The target is a DNA-binding response regulator of the OmpR family, from Parvularcula.

Target sequence: MTTTLILLAEDNVMIGMMMQLDLQDAGYEVAGPAVTNAAALKLLAGSRPALALVDIDLKDGDSGLDLARTLKDEFDVPTLFVTGQTQEASGEALGVLTKPFQSETLLSSVEAALDYIRTGTQPAPQPGLIWF

Starting nanobody, numbered sequentially along the chain: QVKLQQSGGGLVQPGGSLRLSCAASESIAGALLLGWYRQAPGNQRELVATIGLFGKIKYADSVKGRFTISRDNAKNTVYLQMNNLEPGDTAVYYCNLERLDRSLLAEEYWGQGTQVTVSS

All structures and binding outcomes here are computational predictions, and none has been measured.

## Candidate 1: L32R

The L32R swap is predicted to be neutral for affinity. In CDR1, L32 only grazes target R48, A50 and I117. Arginine rests against A50 and hydrogen bonds to the R48 backbone, but also brings its positive charge close to that of R48. These effects may cancel, and the starting design remains the parent.

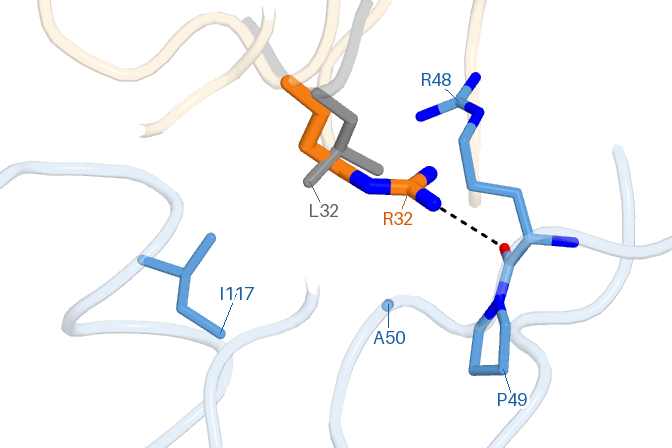
L32R near target R48, A50 and I117, with the old side chain gray, the new one orange and target residues blue. Throughout, dashed lines are the polar contacts of just the one model drawn; the discussion ignores those that don't recur across predictions.

## Candidate 2: F54M

In the modelled complex, F54M is an affinity-reducing change. F54 in CDR2 lies against target K72, D76, V77 and P78, with a backbone hydrogen bond to D76. Methionine keeps all of these, though binder L33 loses target R48 and binder A106 loses its bond to target T4. A flexible chain may fill this patch less well than a flat ring, so F54 stays.

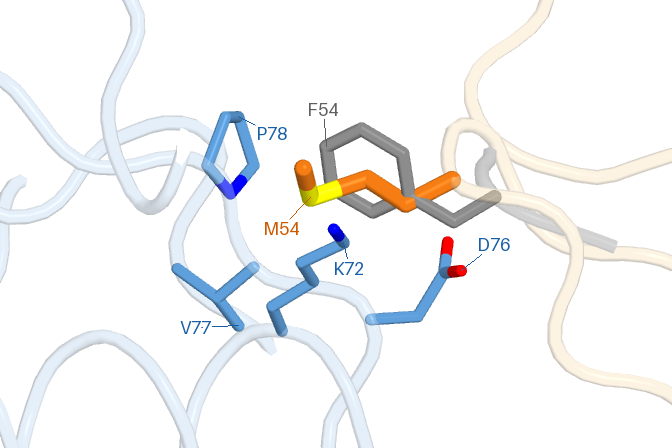
F54M beside target K72, D76, V77 and P78.

## Candidate 3: L53Y and L105R

The variant carrying L53Y and L105R is predicted to be affinity-enhancing. In CDR2, tyrosine keeps leucine's backbone hydrogen bond to target D76 and its packing against P78 and I117. In CDR3, residue 105 hardly reaches target T2 and T4 before or after. The contacts don't explain the gain, and neither swap can be credited alone. Both go into the new parent.

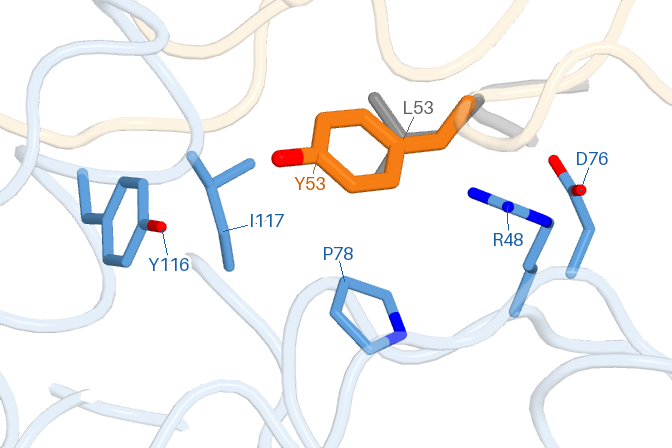
L53Y among target residues including D76, P78 and I117.

## Candidate 4: Y53R and F54I

Y53R and F54I, placed together in the parent, shift predicted binding very unfavorably. The parent's two CDR2 rings cover target K72, D76, P78 and I117, but the variant cannot be placed reliably, so its contacts are unknown. Putting a charge beside nonpolar P78 and I117 could be costly, as could trading a ring for a shorter, branched chain. Neither swap is kept.

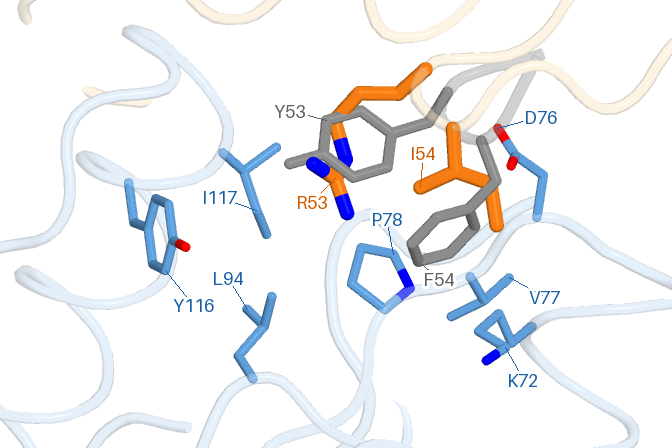
Y53R and F54I with target residues including K72, D76, P78 and I117.

## Candidate 5: A106Q

The A106Q swap enhances computed affinity. Alanine at this CDR3 position offers just a backbone hydrogen bond to target T4. Glutamine retains it, packs against T4 and hydrogen bonds to the backbone of target L5 and R48, while binder L32 settles onto target A50. The likely benefit is an amide long enough to reach main-chain groups that a methyl cannot engage. This becomes the parent.

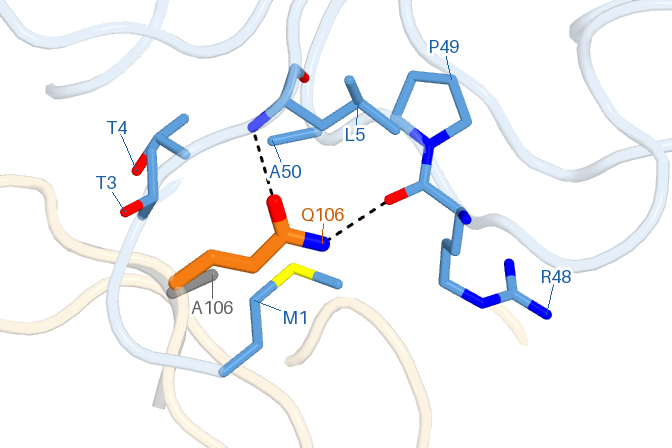
A106Q and nearby target residues, including T4, L5 and R48.

## Candidate 6: L32K

For the bound nanobody, L32K is expected to reduce affinity. Lysine keeps the contact with target A50 and adds I117, but sits near the like charge of R48. Binder Q106 also loses its T4 packing and its bonds to the L5 and R48 backbone, while CDR3 picks up contacts with target M1 and T2. Since arginine was tolerated in an earlier parent, disturbing Q106 may matter more than charge alone. L32 stays.

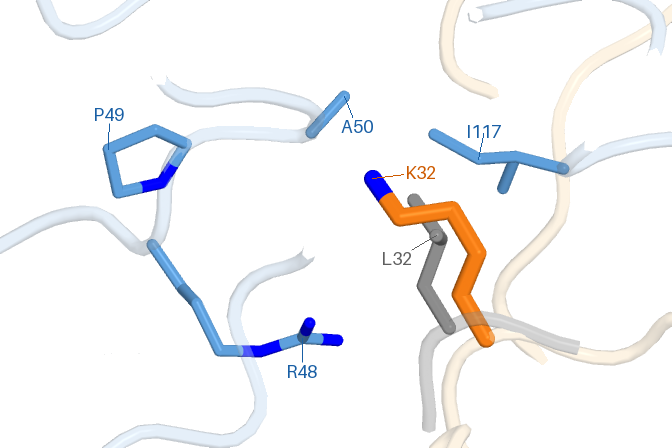
L32K next to target R48, P49, A50 and I117.

## Candidate 7: Y53L and Q106F

The Y53L and Q106F variant is modelled as affinity-lowering. Leucine at 53 keeps the same target partners as tyrosine. F106 bonds through its backbone to target T2 and T4, but its ring cannot replace glutamine's hydrogen bonds to L5 and R48. Binder L32, L100 and E107 each lose a contact too, while R105 gains one. The missing amide is a plausible cause, though the two swaps cannot be separated. Both are dropped.

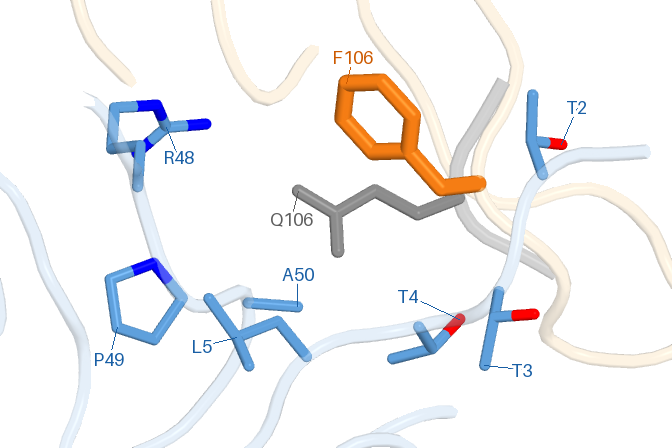
Q106F with target residues including T2, T4, L5 and R48.

## Candidate 8: G52Q

Putting G52Q into the parent shifts predicted binding unfavorably. This CDR2 glycine only brushes target D76. Glutamine packs against D76, but binder L32 comes off target A50 and binder E107 off target T2. A side chain here may nudge the nanobody out of its preferred seating, costing more than the new contact returns. The parent keeps glycine.

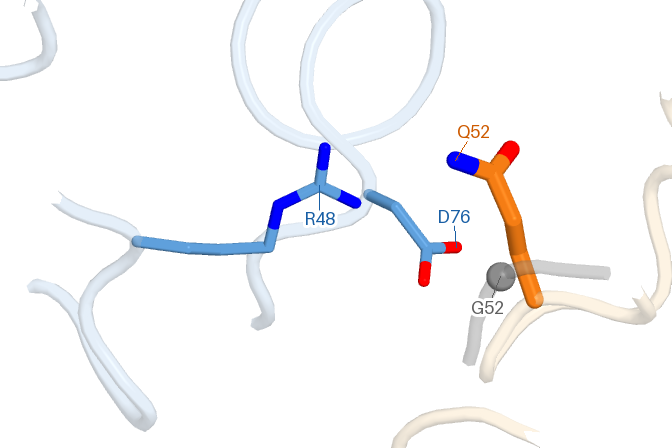
G52Q near target R48 and D76.

## Candidate 9: L100K

The L100K swap sharply reduces predicted affinity. L100 in CDR3 nestles against L114, I117 and R118 on a target helix, and with lysine no dependable bound arrangement emerges. Presumably the charged amine is a poor fit for two hydrophobic neighbors and a positive arginine: it would give up water without finding a compensating partner. L100 is retained.

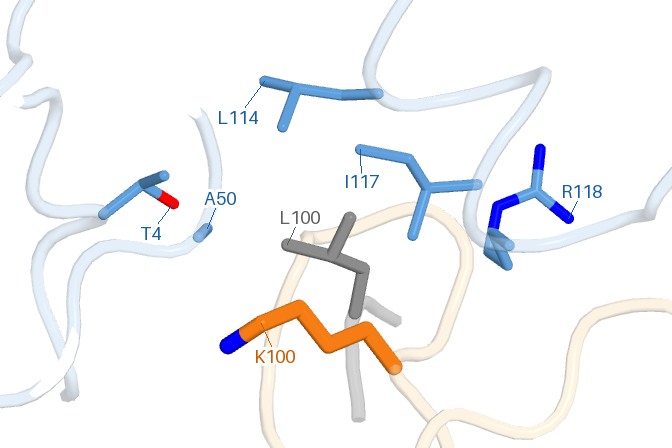
L100K with target residues including L114, I117 and R118.

## Candidate 10: L104I

In the computed complex, L104I is an affinity-neutral change. Both isomers at this CDR3 position make a backbone hydrogen bond to target T4 and touch E111 and L114. Isoleucine exchanges target D115 for Y28, and binder K56 gains contact with target E74. The site seems to accept either branching pattern, and the parent is unchanged.

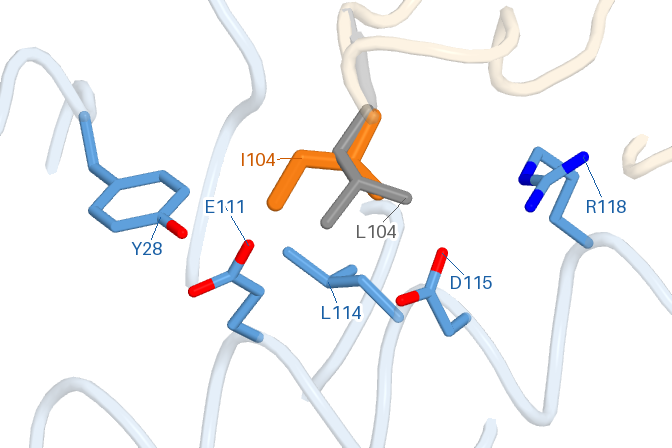
L104I among target Y28, E111, L114, D115 and R118.

## Candidate 11: L33E

Variant L33E is predicted to preserve affinity. In this parent, L33 in CDR1 makes only glancing contact with target R48, and glutamate does the same, forming no salt bridge despite its opposite charge. Binder L32 gains a backbone hydrogen bond to R48, while binder E107 loses target T2. Having a complementary charge nearby is apparently not enough, and the swap is not carried forward.

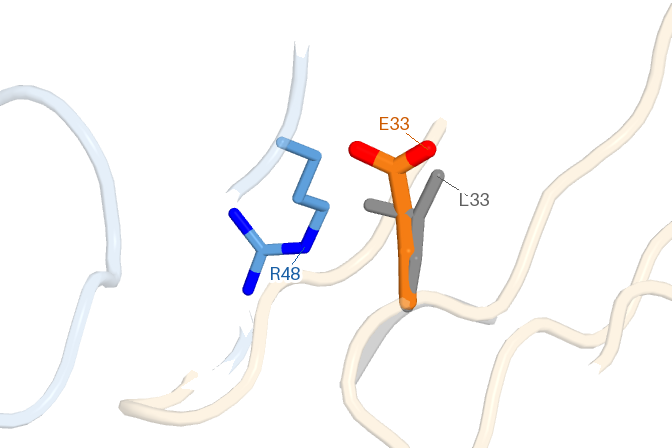
L33E beside target R48.

## Candidate 12: G52P

G52P, introduced into the parent, moves modelled binding strongly in the unfavorable direction. Proline presses against target D76, but neighboring binder Y53 loses both its backbone hydrogen bond to D76 and its packing on P78. New contacts from binder L32, L33 and K58 do not compensate. Taken with G52Q, this suggests that CDR2 needs glycine's small size or backbone freedom here. G52 stays.

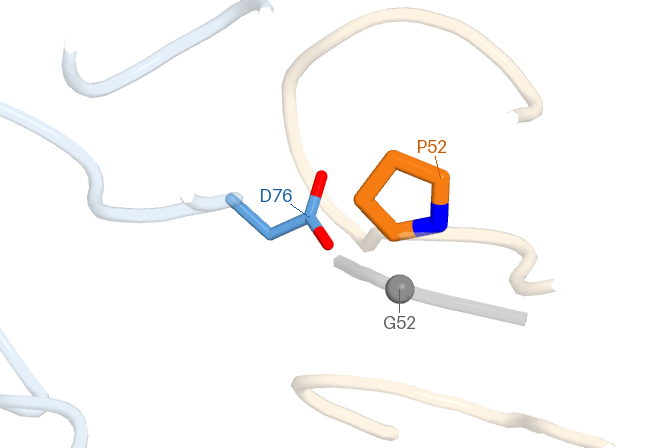
G52P next to target D76.

## Candidate 13: L32F

The L32F swap lowers expected affinity. Leucine touches target A50, whereas phenylalanine spreads over R48, A50 and I117. The only contact lost is between binder E107 and target T2, which also disappeared with the neutral L33E, so the contacts don't readily explain the result. A rigid ring may simply fit awkwardly here. The parent keeps leucine.

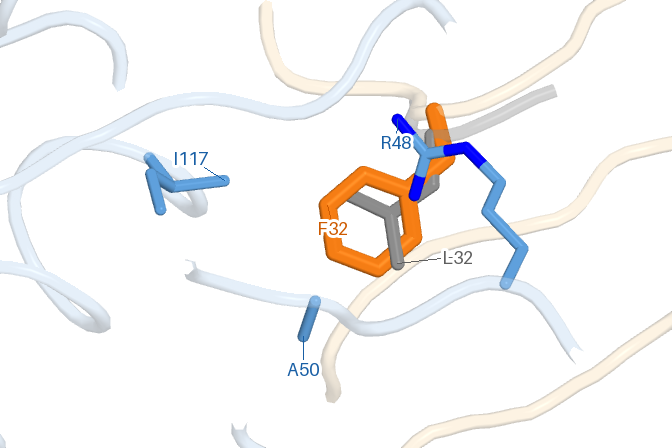
L32F with target R48, A50 and I117.

## Candidate 14: F54Y

For the nanobody on its target, F54Y is computed to be affinity-neutral. Tyrosine preserves the packing against target K72, D76 and P78 and the backbone bond to D76. Binder K56 gains contacts with target E74 and D76, while binder E107 loses target T2. Set beside F54M, this suggests that the ring matters and the hydroxyl adds little. F54 remains.

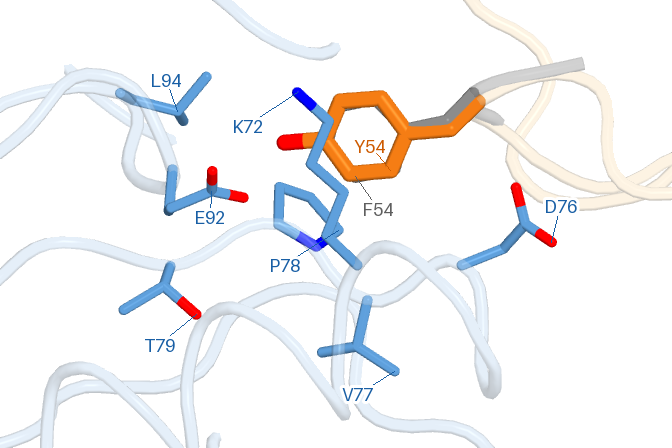
F54Y among target residues including K72, D76 and P78.

## Candidate 15: G30N

Variant G30N comes out as affinity-enhancing in the predictions. Glycine at this CDR1 position scarcely meets target I117 and R118. Asparagine packs against R118 and T119 and hydrogen bonds to the backbone of both. They lie at the end of a helix, where main-chain carbonyls are often free to accept an amide's hydrogens. That probably outweighs the contacts lost between binder L32 and target A50, and between binder E107 and target T2. The swap is kept.

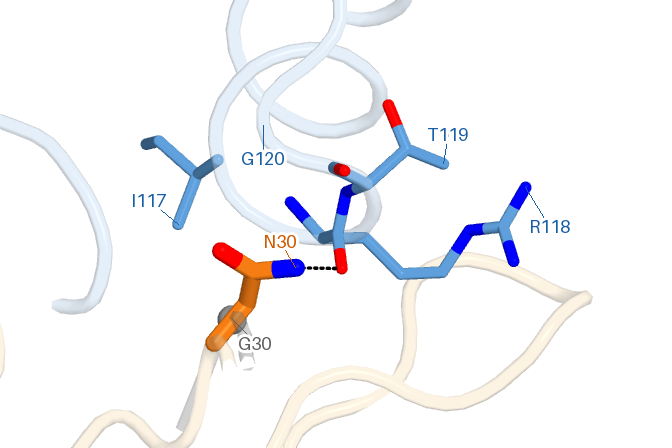
G30N beside target I117, R118, T119 and G120.

## The resulting design

Candidate 15 is the best design overall, carrying G30N, L53Y, L105R and A106Q. It is predicted to bind far better than the starting nanobody, and its interface is modelled with confidence.

Final sequence: QVKLQQSGGGLVQPGGSLRLSCAASESIANALLLGWYRQAPGNQRELVATIGYFGKIKYADSVKGRFTISRDNAKNTVYLQMNNLEPGDTAVYYCNLERLDRSLRQEEYWGQGTQVTVSS

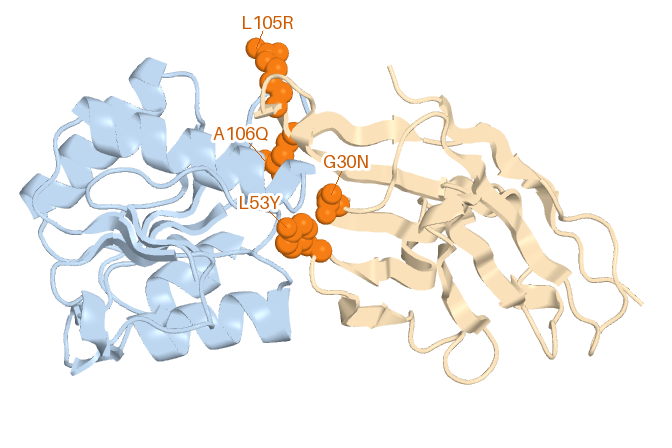
The whole final complex, with the target pale blue, the binder pale orange and side chains that differ from the start as orange spheres.

## What this target wants from a binder

The predictions favor a hydrophobic core in two parts. In CDR2, Y53 and F54 cover target K72, D76, P78 and I117 while their backbones bond to D76. Either phenylalanine or tyrosine suits 54, whereas Y53 was only ever introduced together with R105. In CDR3, aliphatic side chains meet the target helix around L114, with leucine at 100 and leucine or isoleucine at 104.

Around that core, the clearest predicted gains come from neutral amides that reach target backbone: Q106 to L5 and R48, and N30 to R118 and T119. Binder E98 forms a salt bridge with target R48 in both the starting and final designs, though no swap tests it.

The predictions argue most strongly against lysine at 100, proline at 52 and the pairing of R53 with I54. They also disfavor glutamine at 52, methionine at 54, lysine or phenylalanine at 32, and L53 paired with F106. At 32 and 52, they favor keeping leucine and glycine even though larger residues touch more of the target.